# Side-chain replacements in a minibinder against DNA topoisomerase IV

Target, DNA topoisomerase IV: MRFPLILLLILSLSSCYNAERSCDDFRTGSFEFETMVGTEIQTTTFVRKDSIEIDYFRGKADTSYVRWINDCEWISVKKNPVNMAEEQAIHFKILSTTGDSYDFQYKKVIKKENEKMTVFRGTARKTTDNFE

Starting binder: MSLYELVEKFLDYLKKNGYPKQYKKMKKAFKEAKKTGDLAELMQVMMDVLNEAKKADPDDSELYQIYLQARMARKIVQ

Backbone model:
């Protein structure tokens, strides 16, 4: 009787550690982001490392600070904002993951009273495993 | 929402909210981007026009939502 109970407990632990969402895999790396432009799919890349996210616009680095508030959520703030709207933080949340991709939502952090909150979504894929 | 759908949403906003100069500028940039494929110029003009509109109406919720979507859309344009 006691031996089967210990075996059952061990099996339960093994099942639990295979959770379907692994946000830690996406804290650093090179990623690509896809969107529709007209009828075509466009992709671009960005890098996240050391609490910084970098993408490029017209050959110029566009840097944001990243502060993780838990394993799957972070706050992004532009390093060099050029207007008051860019000064506002964006809340990102990973909704689901596969082996190399994550689906995420983003919204503004601060909502005015009686403002309807709009939440937007995207998908990113990790393209470089050199941070493995 | 695709990038082109986002630009159309912004054009509707500018038309409805009394931004005729900005509407014309944005529409011209949209037409040129469809012709040339220059998405970087399109996004540059969109960000510039968004900044002009925000100076006139800094507290408009709809304008801010368009701006947030435009910030993410710009990430895909290099």
């Amino acid at each position: 009787m006691r031996f089967p109970l210990i075996l059952l407990l061990i099996l339960s632990l093994s099942s639990c550690y295979n959770a379907e969402r692994s946000c830690d895999d996406f804290r650093t790396g090179s990623f690509e982001f896809e969107t529709m432009v007209g009828t075509e799919i466009q992709t671009t890349t960005f890098v996240r490392k050391d609490s910084i996210e970098i993408d490029y616009f017209r050959g110029k680095a566009d840097t944001s600070y990243v502060r993780w508030i838990n394993d799957c959520e972070w706050i992004s703030v532009k390093k060099n904002p050029v207007n008051m709207a860019e000064e506002q933080a964006i809340h990102f949340k990973i909704l689901s993951t596969t082996g190399d991709s994550y689906d995420f939502q983003y919204k503004k952090v601060i909502k005015k009273e009686n403002e309807k909150m709009t939440v937007f979504r995207g998908t990113a894929r990790k393209t470089t495993d050199n941070f493995e | 929402m695709s990038l082109y759908e986002l630009v159309e949403k912004f054009l509707d906003y500018l038309k409805k909210n009394g931004y005729p100069k900005q509407y014309k500028k944005m529409k011209k940039a949209f037409k040129e981007a469809k012709k040339t494929g220059d998405l970087a110029e399109l996004m540059q003009v969109m960000m510039d026009v968004l900044n002009e509109a925000k100076k006139a109406d800094p507290d408009d919720s709809e304008l801010y939502q368009i701006y947030l979507q435009a910030r993410m859309a710009r990430k895909i344009v290099q």

All structures and binding effects described here were predicted by a model, and experiments might show something different.

## N to F at position 51 and Q to I at position 78

In the starting binder, N51 hydrogen-bonded to target N83, while the terminal Q78 hydrogen-bonded to target T44, T45 and R58 and touched Y56. With both replaced, predicted binding was unchanged, and the starting binder remained the parent sequence. The candidate could not be placed reliably on the target, leaving no contacts to explain the result.

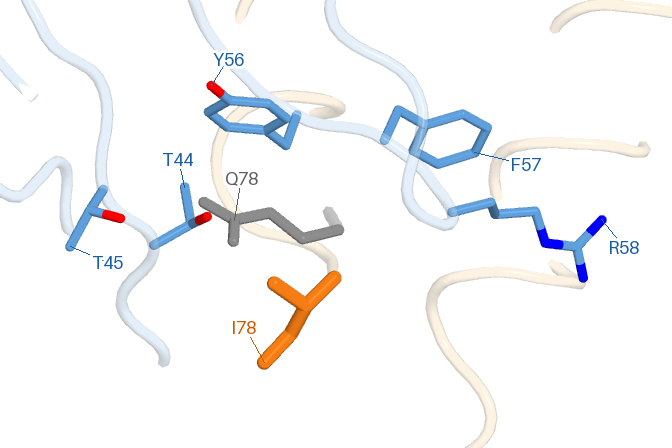
Q to I at position 78, with the old side chain gray, the new one orange, and target T44, T45, Y56, F57 and R58 blue. Only one of the repeated predictions is pictured each time, with dashes for its possible hydrogen bonds; the discussion ignores those that don't recur across predictions.

## R to A at position 74

Binder R74, in helix 4, lay against target F57 and formed a salt bridge with D62, close to the like charge of target K78. The alanine candidate ranked lower. Its pose was uncertain, but a methyl group was probably too short to cover the F57 ring as arginine had.

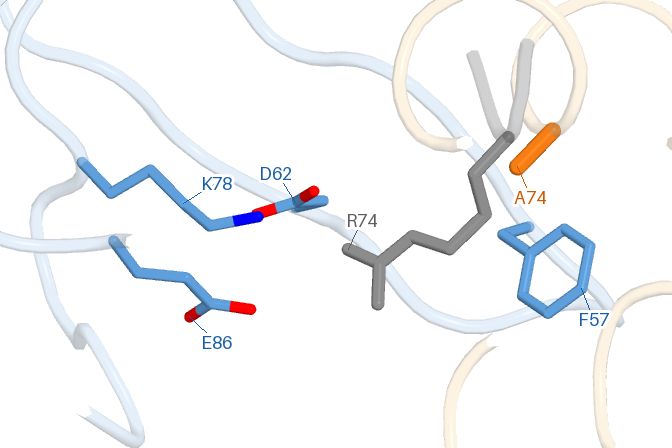
R to A at position 74, with target F57, D62, K78 and E86.

## L to F at position 68

L68, also in binder helix 4, nestled among target I90, Y106, K107, K108 and F120. Phenylalanine left the ranking about the same and was not retained. The ring met target Q88, I90 and K108, while binder L3 lost its contacts with target M36 and V37. One hydrophobic arrangement seemed to have been traded for a comparable one.

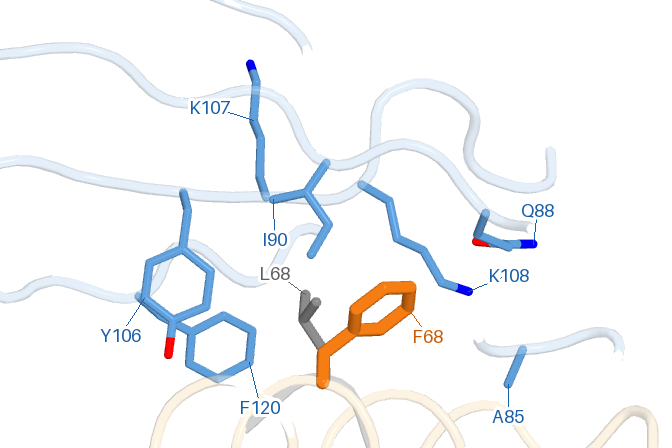
L to F at position 68, among target residues including Q88, I90, K108 and F120.

## Y to H at position 64

The ring of binder Y64, in helix 4, rested against target A85, Q88 and K108. Predicted affinity decreased with histidine in its place. No dependable pose emerged, although the smaller, more polar ring may have been a poorer cover for the aliphatic parts of these residues.

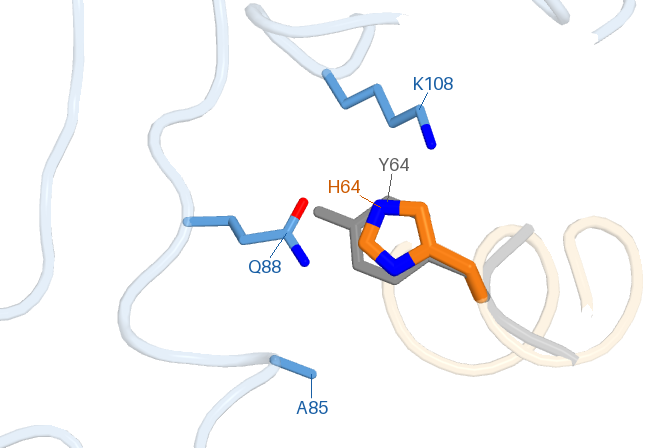
Y to H at position 64, overlaid on the parent pose beside target A85, Q88 and K108.

## K to M at position 54

K54, in binder helix 3, touched target A85. The methionine candidate was predicted to bind much better and became the parent sequence. M54 reached both N83 and A85 of the target, and binder K55 also met N83, although binder N51, Y67 and R71 lost some packing. Methionine probably suited this uncharged patch because it offered similar reach without the cost of partly burying a charge.

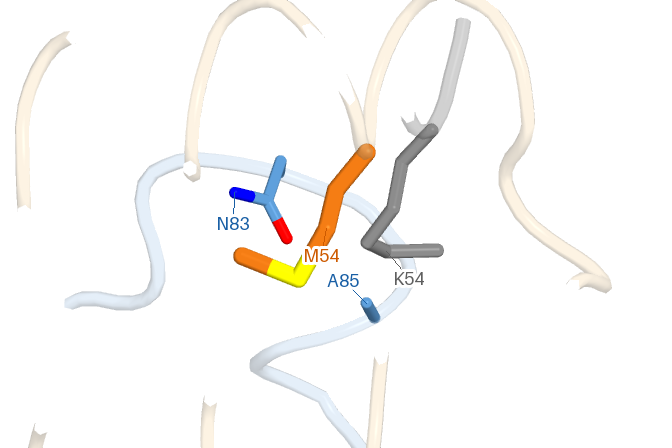
K to M at position 54, with target N83 and A85.

## L to A at position 39 and Y to F at position 64

Binder L39, in helix 3, contacted target V37 and Q42, and Y64 still lay against target A85, Q88 and K108. Predicted binding was improved, and both replacements were carried forward.

A39 only grazed its former partners, whereas F64 preserved the tyrosine's contacts. Binder K75 lost a salt bridge to target D55, and binder I76 lost contact with Q42. Shedding the hydroxyl may have made the ring easier to bury, consistent with the histidine result, but neither replacement was tested alone.

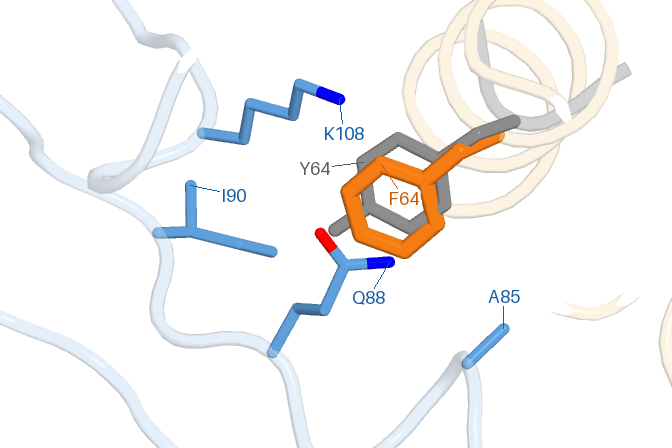
Y to F at position 64, with target A85, Q88, I90 and K108.

## L to W at position 68

In the new parent sequence, L68 sat against target I90 and F120. Tryptophan ranked far lower. It touched target I90 and A85 and hydrogen-bonded to the A85 backbone, but no longer met F120. Contacts also shifted elsewhere, with binder K55 leaving target N83 and binder R71 leaving target S64 and K78. Since phenylalanine had been tolerated, the larger indole probably exceeded the available room.

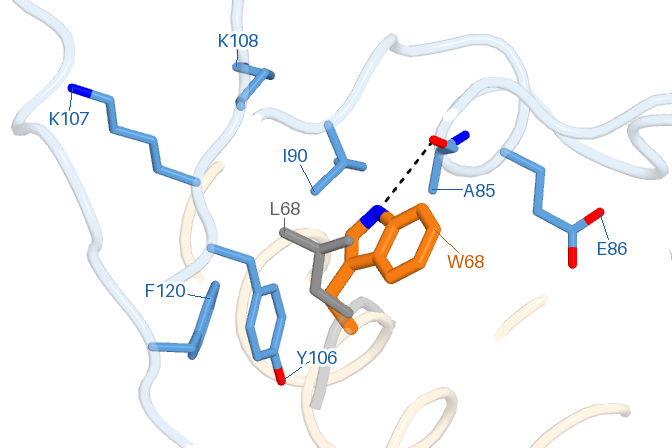
L to W at position 68, among target residues including A85, I90, Y106 and F120.

## I to G at position 76

I76, at the end of binder helix 4, leaned on target F33, T35 and T44. Predicted affinity increased greatly with glycine, and this candidate became the parent sequence.

The G76 backbone hydrogen-bonded to target T35 and to the backbone of T43. Binder A73 gained a backbone hydrogen bond to T35, while binder K75 and A40 reached target F46 and F57, respectively. Removing the branched side chain probably let the helix end approach the target strands closely enough for its main chain to bond with them.

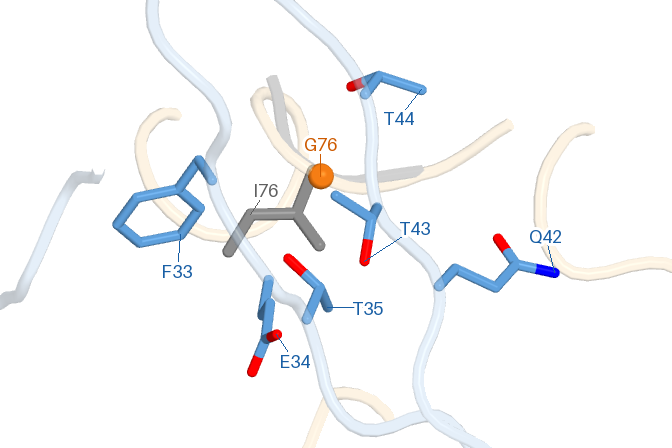
I to G at position 76, near target F33, T35, T43 and T44.

## L to R at position 3 and L to K at position 68

L3, in binder helix 1, touched target V37 and shared a backbone hydrogen bond with M36, while L68 contacted target I90 and F120. The candidate was predicted to bind much worse, and its placement was unresolved. Charges were probably unwelcome on these nonpolar surfaces, though the penalty could not be assigned to either replacement.

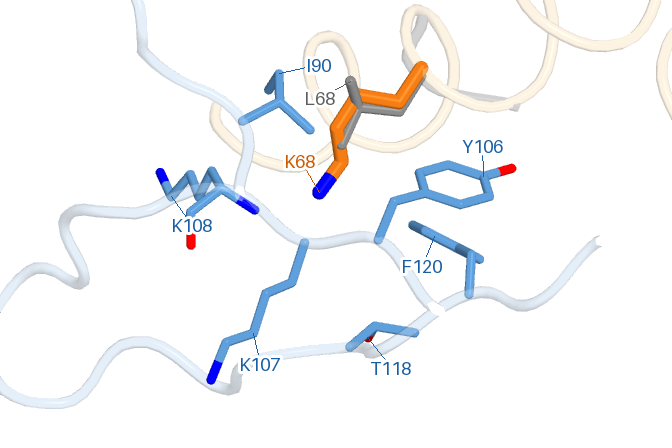
L to K at position 68, overlaid on the parent pose near target I90, Y106, K108 and F120.

## L to G at position 3

This replacement removed the binder side chain that lay against target V37. Predicted binding was sharply reduced. G3 kept the backbone bond to target M36 but lost V37, and binder A73 and V77 parted from target T35. Lost packing and greater flexibility in helix 1 may both have contributed.

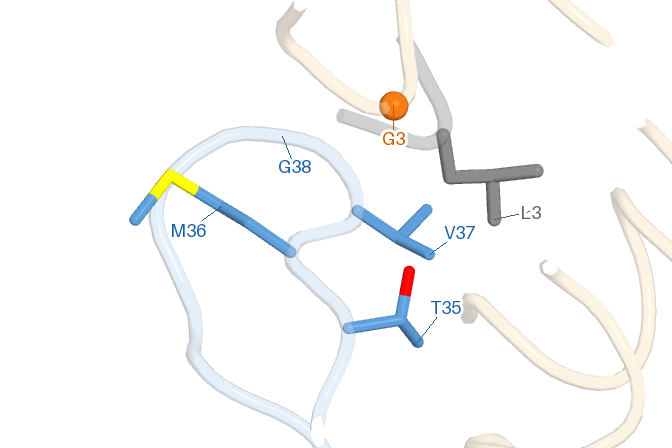
L to G at position 3, with target T35, M36, V37 and G38.

## L to I at position 3

The same leucine, beside target M36 and V37, was exchanged for its isomer. The candidate ranked level with the parent sequence, which was kept. I3 preserved the M36 backbone bond and touched target T35 instead of V37. Together with the glycine result, this suggested that hydrophobic bulk mattered more here than the exact partner.

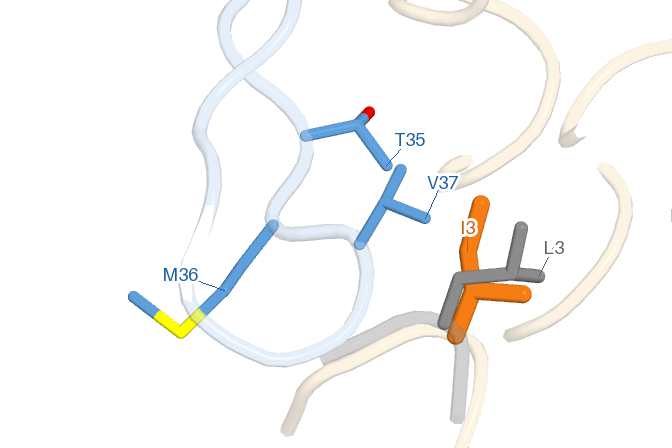
L to I at position 3, with target T35, M36 and V37.

## S to P at position 61

S61, near the start of binder helix 4, hydrogen-bonded to target E115. Predicted affinity held steady with proline, which was not adopted. P61 still touched E115 without the hydrogen bond, so either that bond contributed little or proline's compatibility with a helix start offset its loss.

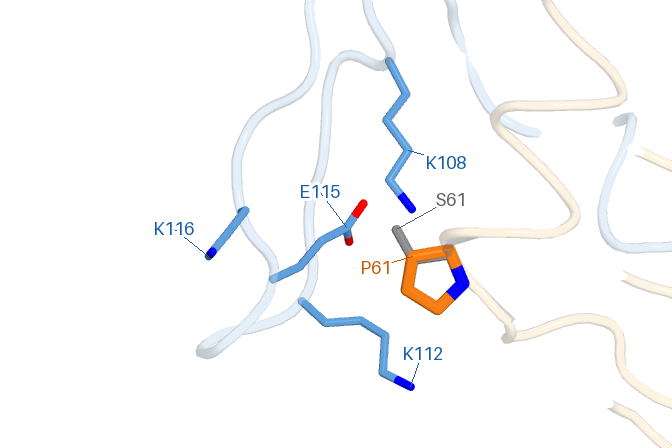
S to P at position 61, with target K108, K112, E115 and K116.

## Q to E at position 44 and Q to R at position 78

Binder Q44, in helix 3, contacted target F57, while Q78 hydrogen-bonded to target Q42 and T43 and touched T44. The pair left predicted binding unchanged and was not carried forward. E44 kept F57 and added a salt bridge to target R58, whereas R78 kept Q42 and T44 but lost the T43 bond. The changes may have cancelled, or each may have mattered little.

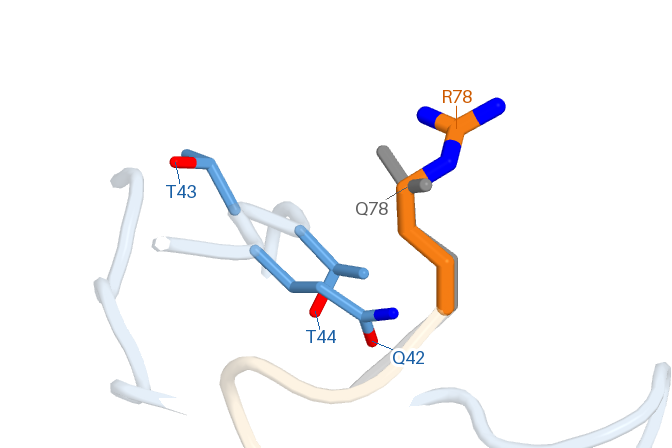
Q to R at position 78, with target Q42, T43 and T44.

## D to P at position 59

D59, in the binder loop between helices 3 and 4, only brushed target K112. The proline candidate ranked worse. P59 made no lasting target contact, binder M54 and K55 lost target N83, and binder R71 lost its bond to target S64. The effect was probably indirect, with a stiffened loop repositioning the flanking helices.

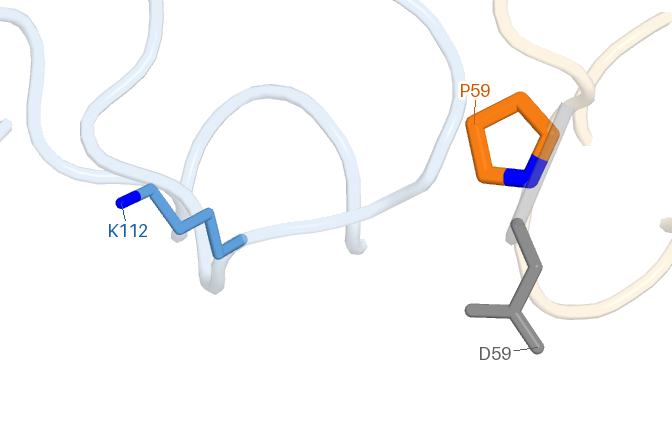
D to P at position 59, with target K112.

## K to V at position 75 and V to T at position 77

Binder K75 formed salt bridges with target E53 and D55, lay along F33 and F46, and bonded through its backbone to T44. Binder V77 contacted target T35 and F57. Predicted affinity decreased steeply when both were replaced.

V75 touched only target T35, T77 scarcely reached F57, and binder A73 and Q78 lost backbone hydrogen bonds. Losing a lysine that spanned an aromatic surface to reach acidic residues was a plausible cause, but its effect was not separated from that at position 77.

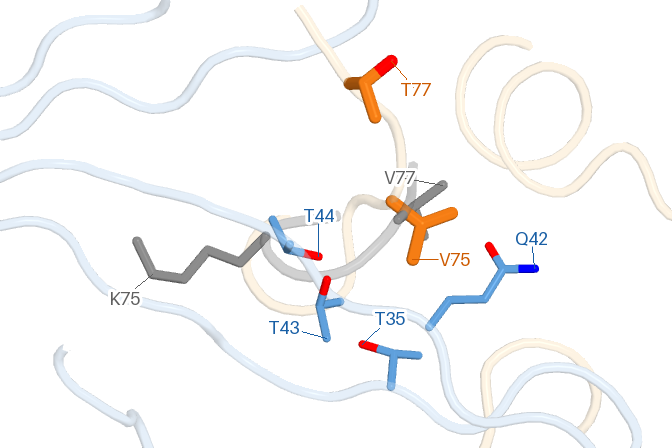
K to V at position 75 and V to T at position 77, with the parent binder overlaid on the new pose beside target T35, Q42, T43 and T44.

## Q to N at position 65 and R to K at position 74

In binder helix 4, Q65 hydrogen-bonded to target T118 and touched F120, while R74 engaged target F57 and D62. The candidate ranked about the same, and the parent sequence stood. N65 kept its packing without the hydrogen bond, and K74 kept F57 without the D62 salt bridge. Set beside the alanine result, this suggested that reach toward F57 mattered more than that bridge.

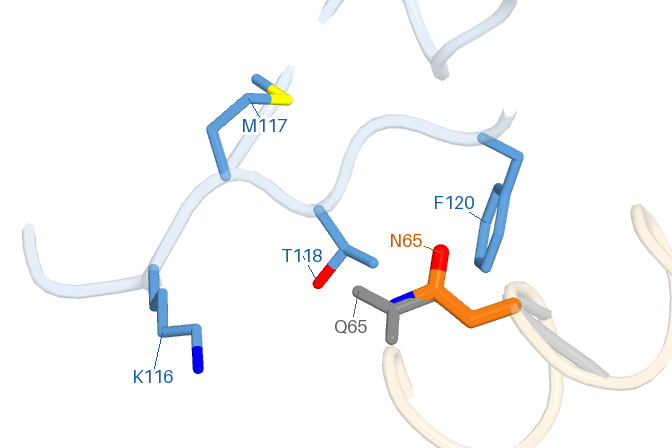
Q to N at position 65, with target K116, M117, T118 and F120.

## Retained replacements and target preferences

The best-ranked design carried L to A at position 39, K to M at position 54, Y to F at position 64 and I to G at position 76. It was predicted to bind far better than the starting binder, with a confidently modelled interface.

Final binder: MSLYELVEKFLDYLKKNGYPKQYKKMKKAFKEAKKTGDAAELMQVMMDVLNEAMKADPDDSELFQIYLQARMARKGVQ

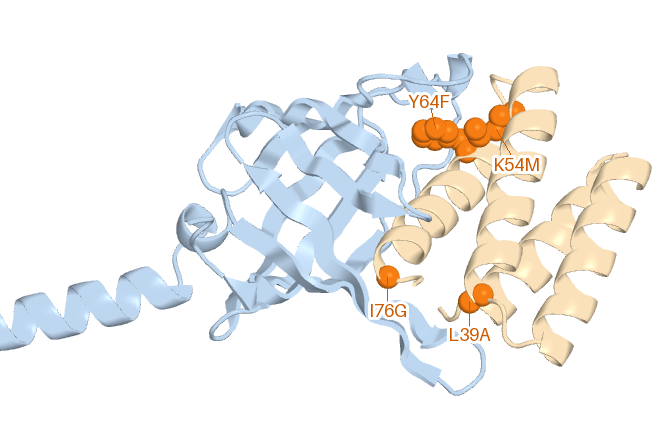
The final complex, with the target pale blue, the binder pale orange and side chains that differ from the start as orange spheres.

Binder helix 4 carried most of the modelled interface, including M72, which was never varied and sat among target F33, F92, F104 and Y106. Along this helix, the predictions favored a phenyl ring at position 64, leucine or phenylalanine at 68 beside target I90, and a long side chain at 74 against target F57. At its end, they favored glycine at 76 for backbone bonding, flanked by lysine at 75 facing target E53 and D55 and by valine at 77. Elsewhere, they favored methionine at 54 against target N83 and A85, and a branched hydrophobic residue at 3.

The predictions disfavored glycine at 3, proline at 59, histidine at 64, tryptophan at 68 and alanine at 74, as well as paired positive charges at 3 and 68 and the joint loss of binder K75 and V77.